The binder covers a helical surface of Required for excision 1-B domain-containing protein, from bony vertebrates. Two stretches of the target's sequence form most of this surface, mixing hydrophobic side chains with polar and charged ones. The binder is a nanobody of 113 residues. All structures and outcomes here are computed, and none has been measured in the laboratory.

Target sequence: MTGEAVRELLQRLRALQSERVETYRLFEEGHRAYLSSAPRYDFPRYRQLVHEVTVAFSGISREVLDIAGRLRDELGRPDLAQHLARLQEREQEKLQLTAQLQLARQQAQEQPEVDTHQQEVQELKHK

Starting nanobody: DVQLQASGGGSVQAGGSLRLSCVASQNIYSFDEIGWYRQVPGSQRERVALILETIILYAGSVEGRFTISRDNAKNSIYLQMNNLKPEDSAVYYCRAIDKNDYWGQGTQVTVSS

This is the structural model for those sequences.
């Protein structure tokens, strides 16, 4: 029973992480389309994309935190719950850096003669 | 209907600091975009610093020097501007967007060499 319950929760976690990967793919696709609309960049459409991505990640995070709570409180696995908490911190950082990189890439495209924009893109890629 | 009141502009020497404030007439916590734009005469308004949900975006020209923040209890957003340069001189407007697009009246920032 306990082993089956943990396995079931970890299967759900894997499904949630797959949803996160797909959401990043859609975010990148939408941003690529946004960049291709130069020079009349449709920022309202980008804002909507960010909103949809943020809503999806909030839903996923809520479920991951619920799984962590159940691992800790019901199944005696505070070690796994702590690991999930660290995962959530890293995912929030990744989302912020992804959005920053997307904006830096637009600036580099708009002002290709300004070398600092390209330097910023390279710096954000190494994070 | 949301009204935005911007303040905190002024004149400062290059390298100086200013803090802009924008007070909304109602809660703007769940708005799609909250942020600051600026305009130099003869140009279009440009994005300076935005909060999109939980994500904060800065124009590259101000990143590392400007910090946007908000206080949801006071219905306010702020822009801390450090290491100001003459090219930062502009009228700064706060903006809030839900299904409607709201702008503040602007506050002038002038940075002298």
């Amino acid at each position: 029973m306990t082993g089956e319950a943990v396995r079931e929760l970890l299967q759900r976690l894997r499904a949630l992480q797959s949803e996160r990967v797909e959401t990043y793919r859609l975010f990148e696709e939408g941003h690529r389309a946004y960049l291709s609309s130069a020079p009349r960049y449709d920022f309202p459409r980008y804002r909507q994309l960010v909103h949809e991505v943020t809503v999806a990640f909030s839903g996923i995070s809520r479920e991951v935190l619920d799984i962590a709570g159940r691992l800790r409180d019901e199944l005696g696995r505070p070690d796994l719950a702590q690991h999930l908490a660290r995962l959530q911190e890293r995912e929030q950082e990744k989302l912020q850096l992804t959005a920053q990189l997307q904006l830096a890439r637009q600036q580099a495209q708009e002002q290709p003669e300004v070398d600092t924009h390209q330097q910023e893109v390279q710096e954000l890629k190494h994070k | 209907d949301v009204q935005l009141q911007a303040s905190g502009g002024g004149s400062v020497q290059a390298g100086g600091s200013l803090r802009l404030s924008c007070v909304a007439s109602q809660n703007i916590y769940s708005f799609d975009e909250i942020g600051w734009y600026r305009q130099v005469p003869g140009s279009q308004r440009e994005r300076v610093a935005l909060i999109l949900e939980t994500i904060i975006l800065y124009a590259g020209s101000v990143e590392g020097r400007f910090t946007i923040s908000r206080d949801n209890a006071k219905n306010s957003i702020y822009l801390q501007m450090n290491n100001l340069k003459p090219e930062d001189s502009a009228v700064y407007y706060c903006r809030a967007i839900d299904k409607n697009d709201y702008w503040g009246q602007g506050t002038q920032v002038t940075v002298s060499s």

Residues are numbered sequentially along each chain, without an antibody numbering scheme. The nanobody initially makes contact mainly through its CDR2 loop, with help from CDR1 and the framework. Every mutation is in the nanobody, and each mutant is compared with the template, the best design up to that point.

Ile55 in CDR2 rests against the target's Leu95 and Ala99. What follows from Ile55 to Gly?

Prediction: The mutant scores far below the template, and no reliable binding arrangement emerges. Glycine removes the hydrophobic side chain and loosens the backbone, and either change could unseat the loop.

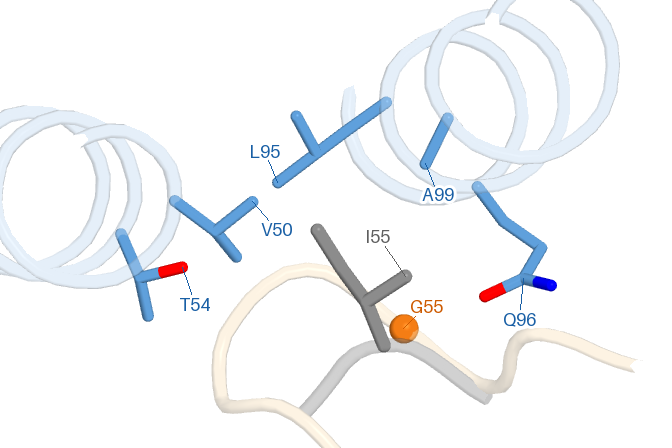
Ile55 to Gly, overlaid on the template's pose near target Leu95 and Ala99, with the old side chain gray, the new one orange and target residues blue. In every panel, a dashed line is a polar contact in that particular model; only those that persist from model to model count as bonds in the text.

Ile56 in CDR2 makes a backbone hydrogen bond to the target's Gln96. How does Ile56 to Phe fare?

Prediction: It scores above the template and replaces it. Phe56 makes the same bond and adds no evident contact, so the contacts leave the gain unexplained.

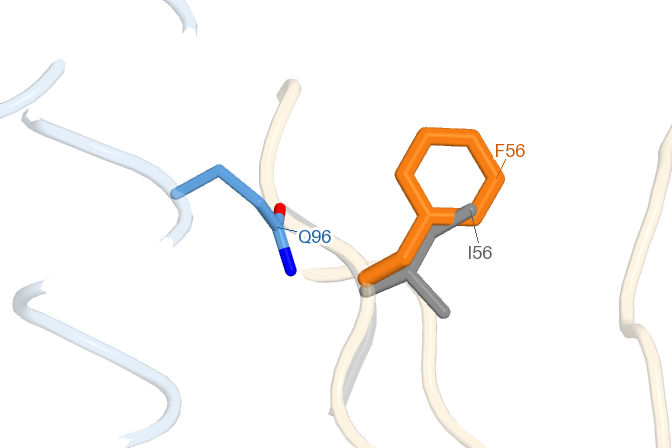
Ile56 to Phe, beside target Gln96.

Glu53 in CDR2 hydrogen-bonds to the target's His51 and lies against both His51 and Thr54, while the nanobody's Phe56 bonds through its backbone to target Gln96. What do Glu53 to Arg and Phe56 to Ile do together?

Prediction: The pair scores far below the template. Both hydrogen bonds survive, but Arg53 loses touch with target Thr54. Returning to Ile56 undoes an earlier gain, and a long, positive arginine may fit poorly, though its share of the loss is not isolated.

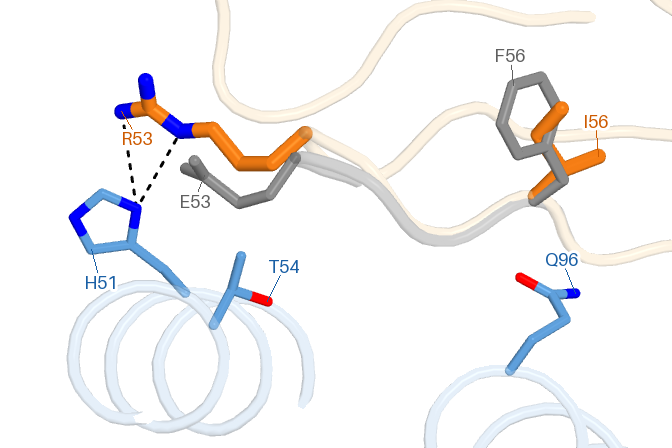
Glu53 to Arg and Phe56 to Ile, with target His51, Thr54 and Gln96.

Leu57 in CDR2 sits against the target's Ala99. What is the effect of Leu57 to Gly?

Prediction: The score falls far below the template's. Gly57 only grazes target Leu103. The nanobody's Thr54 and Phe56 gain backbone hydrogen bonds to target Gln96 and Gln100, respectively, while its Tyr58 loses one to Gln100. The new bonds apparently cannot replace leucine's hydrophobic packing.

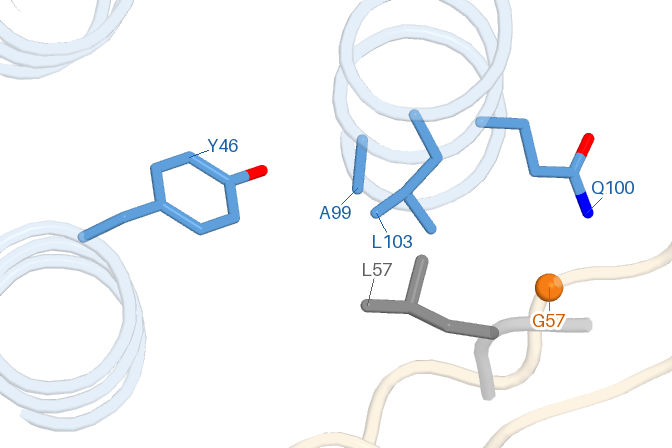
Leu57 to Gly, near target Ala99, Gln100 and Leu103.

In the current template, Ile55 touches the target's Leu95 and Gln96. Where does Ile55 to Thr land?

Prediction: Far below the template, with no dependable placement on the target. Threonine branches like isoleucine but is smaller and carries a hydroxyl, which probably suits the nonpolar Leu95 poorly.

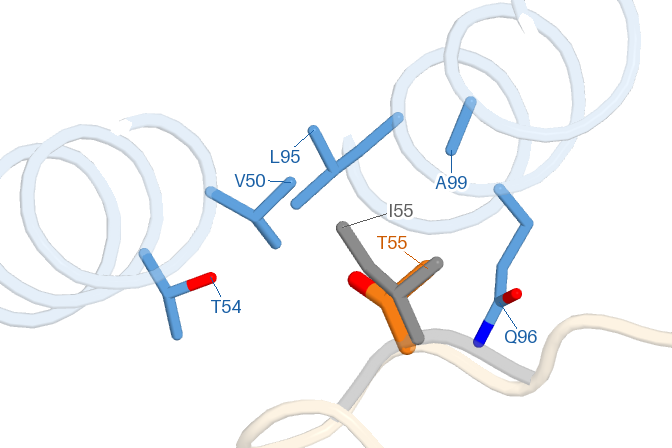
Ile55 to Thr, near target Val50, Leu95 and Gln96.

Glu53 contacts the target's His51 and Thr54, with a hydrogen bond to the histidine. What comes of Glu53 to Thr?

Prediction: The mutant scores about level with the template, which is kept. Thr53 touches both residues without the hydrogen bond. Elsewhere, the nanobody's Leu57 gains contact with target Gln100, and its Leu52 parts from target Arg47. Neither the negative charge nor that bond seems essential here.

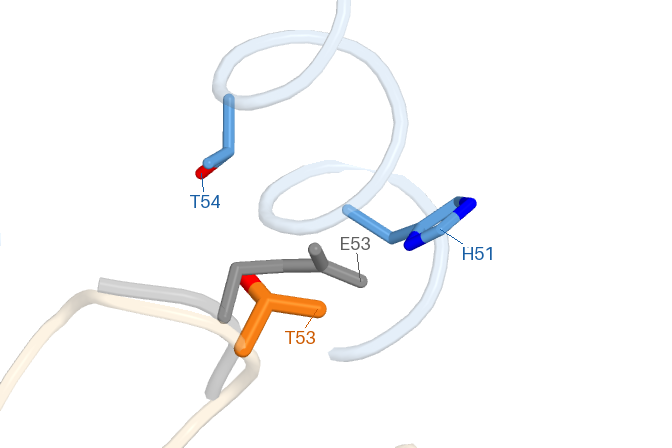
Glu53 to Thr, with target His51 and Thr54.

Phe56 reaches the target's Gln96 through a backbone hydrogen bond. How does the design respond to Phe56 to Pro?

Prediction: It scores far below the template, and the complex becomes uncertain. Proline lacks an amide hydrogen and restricts backbone angles, so it may disrupt the bonding geometry that isoleucine and phenylalanine both allow.

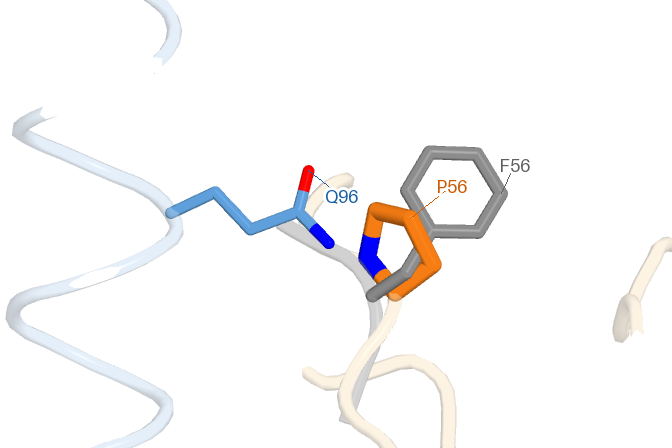
Phe56 to Pro, beside target Gln96.

Glu33 in CDR1 lies against the target's Arg47 and forms a salt bridge with it. What happens with Glu33 to Trp?

Prediction: With no convincing bound position, the mutant scores far below the template. Tryptophan cannot balance the arginine's charge, and its bulk may also crowd the site.

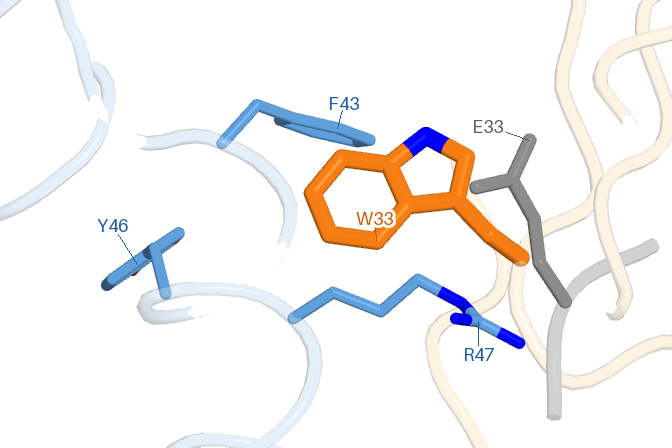
Glu33 to Trp, near target Phe43, Tyr46 and Arg47.

Leu52 in CDR2 nestles against the target's Arg47 and Val50. What does Leu52 to Tyr bring?

Prediction: A score far below the template's, and no trustworthy model of the complex. A rigid ring tipped with a hydroxyl may be too large for the space that leucine fills.

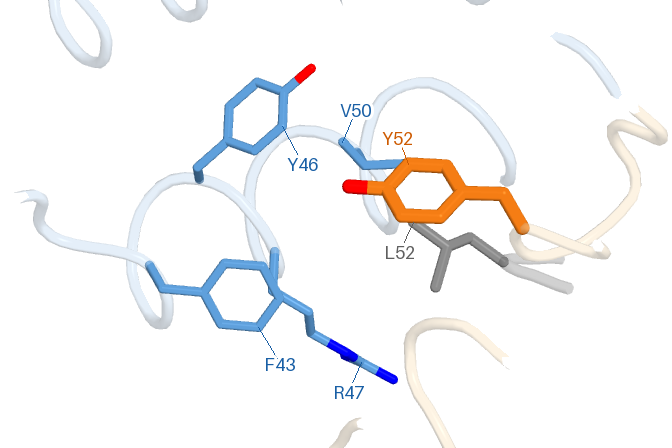
Leu52 to Tyr, near target Arg47 and Val50.

Leu57 covers the target's Ala99. How does Leu57 to Val compare?

Prediction: Valine scores far below leucine, leaving the nanobody's placement unresolved. It is still hydrophobic, but it is shorter and branches next to the backbone, so it probably cannot reproduce leucine's fit.

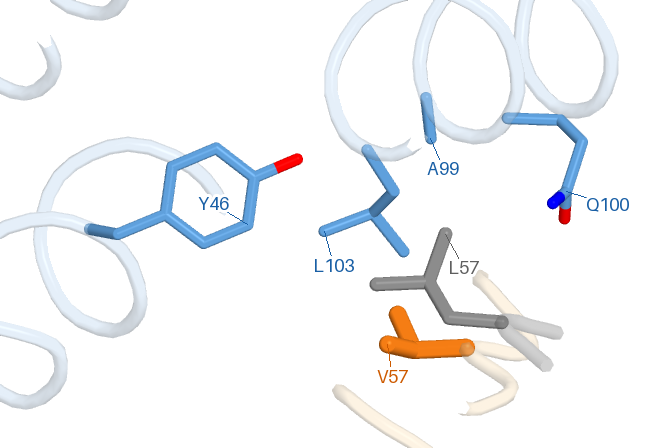
Leu57 to Val, near target Ala99 and Leu103.

Leu52 meets the target's Arg47 and Val50. What is the result of Leu52 to Ala?

Prediction: This mutant scores far below the template and finds no reliable docking position. A lone methyl group probably leaves a gap. Taken with tyrosine, this suggests that the site needs a side chain of intermediate size.

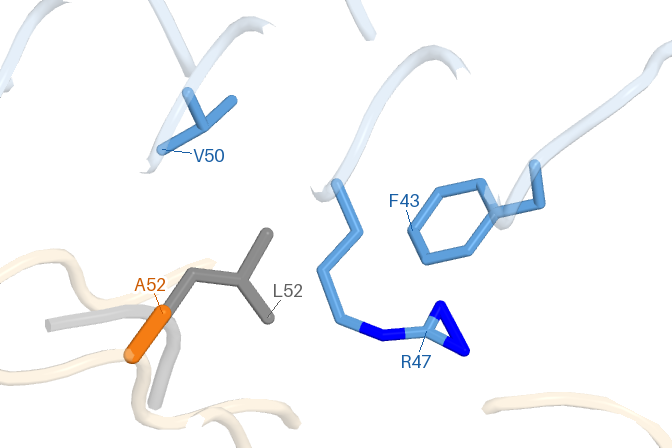
Leu52 to Ala, overlaid on the template's pose near target Phe43, Arg47 and Val50.

Ile55 leans on the target's Leu95 and Gln96. Where does Ile55 to Val stand?

Prediction: It scores below the template, though by less than glycine or threonine did. Val55 keeps target Leu95 and touches Val50 in place of Gln96. Since valine and threonine are similar in shape, nonpolar character seems to matter here, and isoleucine's extra carbon probably improves the fit.

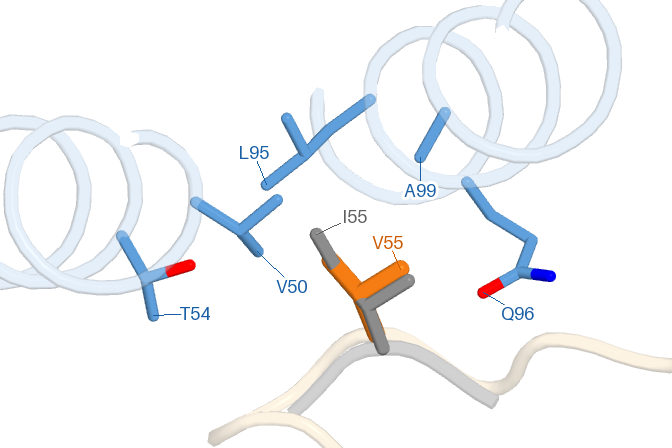
Ile55 to Val, with target Val50, Leu95 and Gln96.

The nanobody's Thr54, in CDR2, only brushes the target's Thr54, Gln92 and Gln96. What does Thr54 to Tyr do?

Prediction: The mutant scores above the template and takes its place. Tyr54 lies against target Thr54 and Leu95 and hydrogen-bonds to the backbone of that threonine. The longer side chain seems to fill unused space, supplying both a ring for packing and a polar tip.

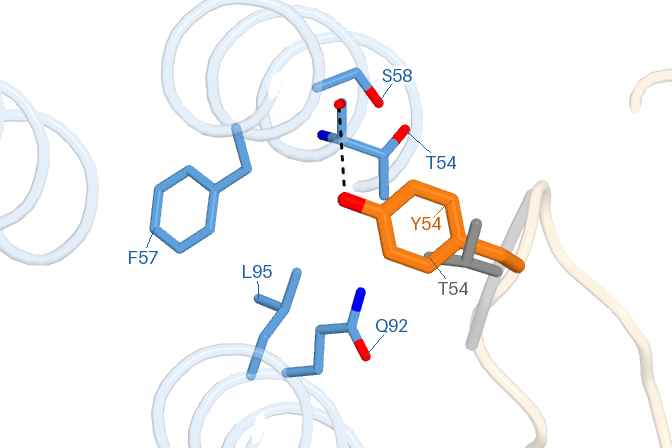
Nanobody Thr54 to Tyr, with target Thr54, Gln92 and Leu95.

Ile97 in CDR3 touches the target's Arg47. What is the outcome of Ile97 to Val?

Prediction: The two designs score about the same, and the template stays. Val97 still reaches the arginine, so the extra carbon appears to matter little at this position.

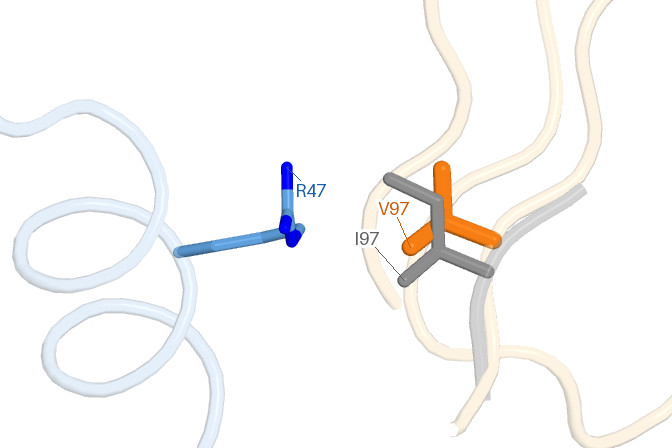
Ile97 to Val, beside target Arg47.

Tyr58 in CDR2 forms a backbone hydrogen bond with the target's Gln100. How does Tyr58 to Val turn out?

Prediction: It scores far below the template, although the bond persists. The nanobody's Leu50, Ile55 and Glu63 lose their packing against target Phe43, Gln96 and Gln100, respectively, while its Leu57 gains target Leu103. These scattered shifts suggest that the tyrosine ring helps position the wider binding surface.

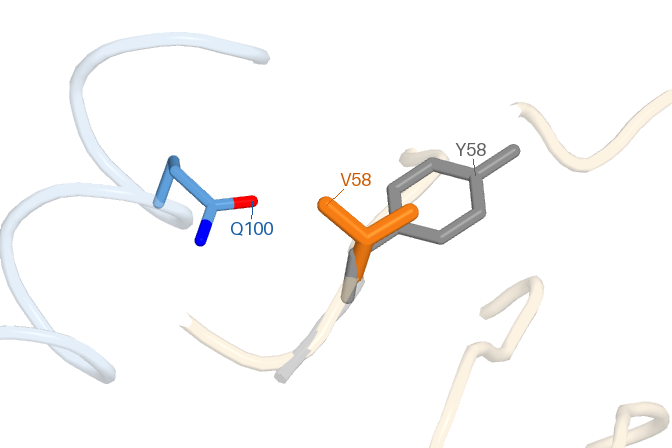
Tyr58 to Val, beside target Gln100.

Leu50 in CDR2 presses against the target's Phe43. What follows from Leu50 to Asn?

Prediction: The mutant drops far below the template, with no credible bound arrangement. Asparagine is close to leucine in size, but its polar amide is probably a poor partner for the phenyl ring.

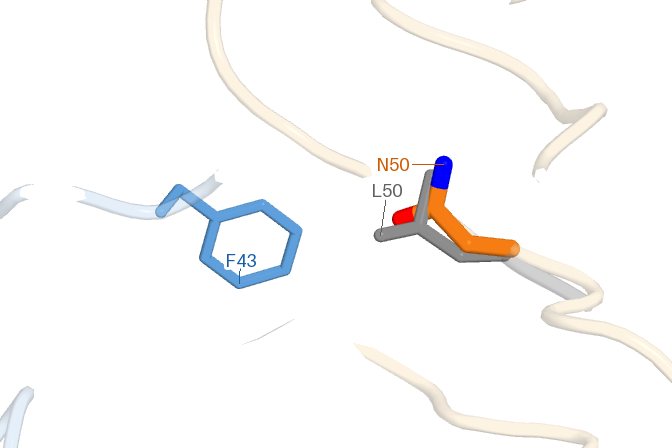
Leu50 to Asn, overlaid on the template's pose beside target Phe43.

Leu57 remains in contact with the target's Ala99. What is the effect of Leu57 to Ile?

Prediction: Isoleucine scores far below leucine, and the nanobody cannot be placed with confidence. The two are isomers, so shape is the likely cause. Like valine, isoleucine branches next to the backbone, which may be awkward here.

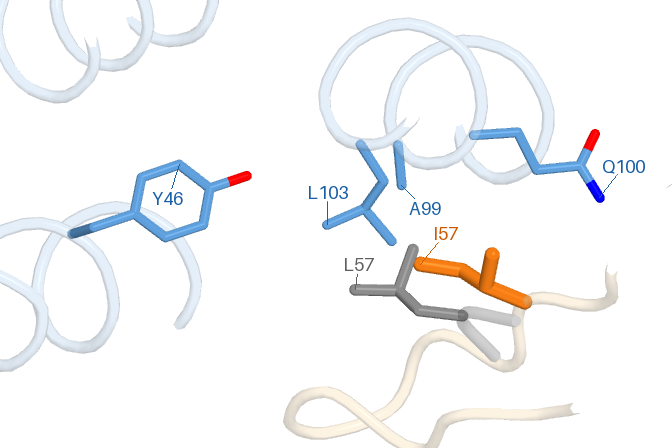
Leu57 to Ile, near target Ala99 and Leu103.

Leu52 touches the target's Arg47 and Val50, while the nanobody's Glu53 touches target His51 and Thr54 and hydrogen-bonds to the former. How do Leu52 to Ile and Glu53 to Asp fare together?

Prediction: The double mutant scores above the template and succeeds it. Ile52 keeps leucine's partners, while Asp53 touches and hydrogen-bonds to both target His51 and Thr54. The extra bond may help, as may the reshaped hydrophobic contact, but neither mutation is tested alone.

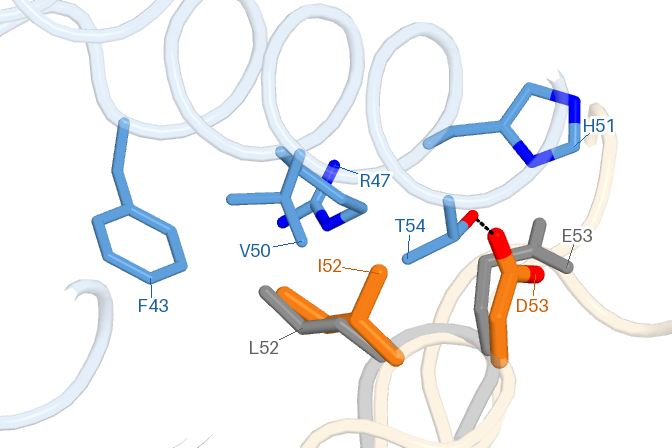
Leu52 to Ile and Glu53 to Asp, with target Arg47, Val50, His51 and Thr54.

Asp53 lies against the target's His51 and Thr54 and hydrogen-bonds to both. What comes of Asp53 to Trp?

Prediction: The score sinks far below the template's, and no well-defined complex results. The large indole probably crowds a spot that accepts aspartate, glutamate and threonine, and it cannot mimic the carboxylate's bonds.

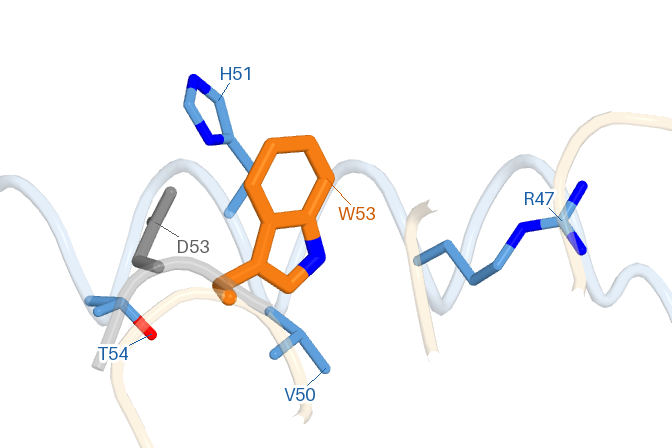
Asp53 to Trp, near target His51 and Thr54.

The best design overall carries four CDR2 mutations: Leu52 to Ile, Glu53 to Asp, Thr54 to Tyr and Ile56 to Phe. It scores far above the starting nanobody, and its interface is predicted with confidence.

Final nanobody: DVQLQASGGGSVQAGGSLRLSCVASQNIYSFDEIGWYRQVPGSQRERVALIIDYIFLYAGSVEGRFTISRDNAKNSIYLQMNNLKPEDSAVYYCRAIDKNDYWGQGTQVTVSS

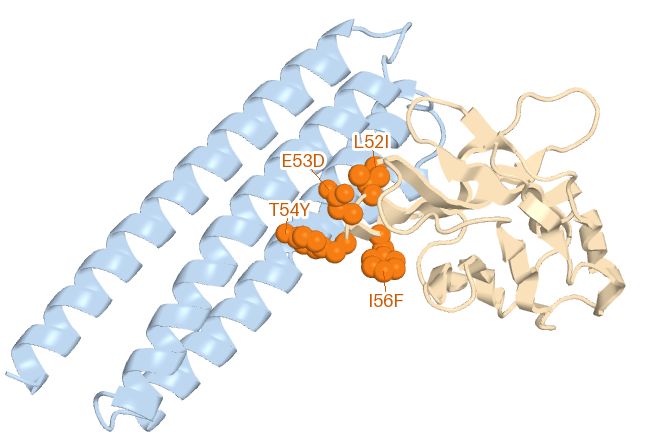
The whole final complex, with the target pale blue, the nanobody pale orange and the side chains that differ from the start as orange spheres.

For this target, the predictions favor closely fitted hydrophobic side chains along CDR2. They favor nanobody Leu50 against target Phe43, a medium aliphatic residue at 52 against target Arg47 and Val50, Ile55 against target Leu95, and Leu57 over target Ala99. At 57, even isoleucine is a poor substitute.

Around this core, they favor nanobody Glu33 opposite target Arg47 and a modestly sized polar residue at 53, with aspartate bonding to target His51 and Thr54 in the best design. Nanobody Tyr54 adds packing and a hydrogen bond to the target's backbone. Phe56 and Tyr58 of the nanobody bond through their backbones to target Gln96 and Gln100, yet both aromatic side chains are preferred to the alternatives tried. Binder position 97 accepts isoleucine or valine.

The changes predicted to be worth avoiding in the binder are shrinking 52, 55, 57 or 58, making 50 or 55 polar, placing bulky rings at 33, 52 or 53, and putting proline at 56.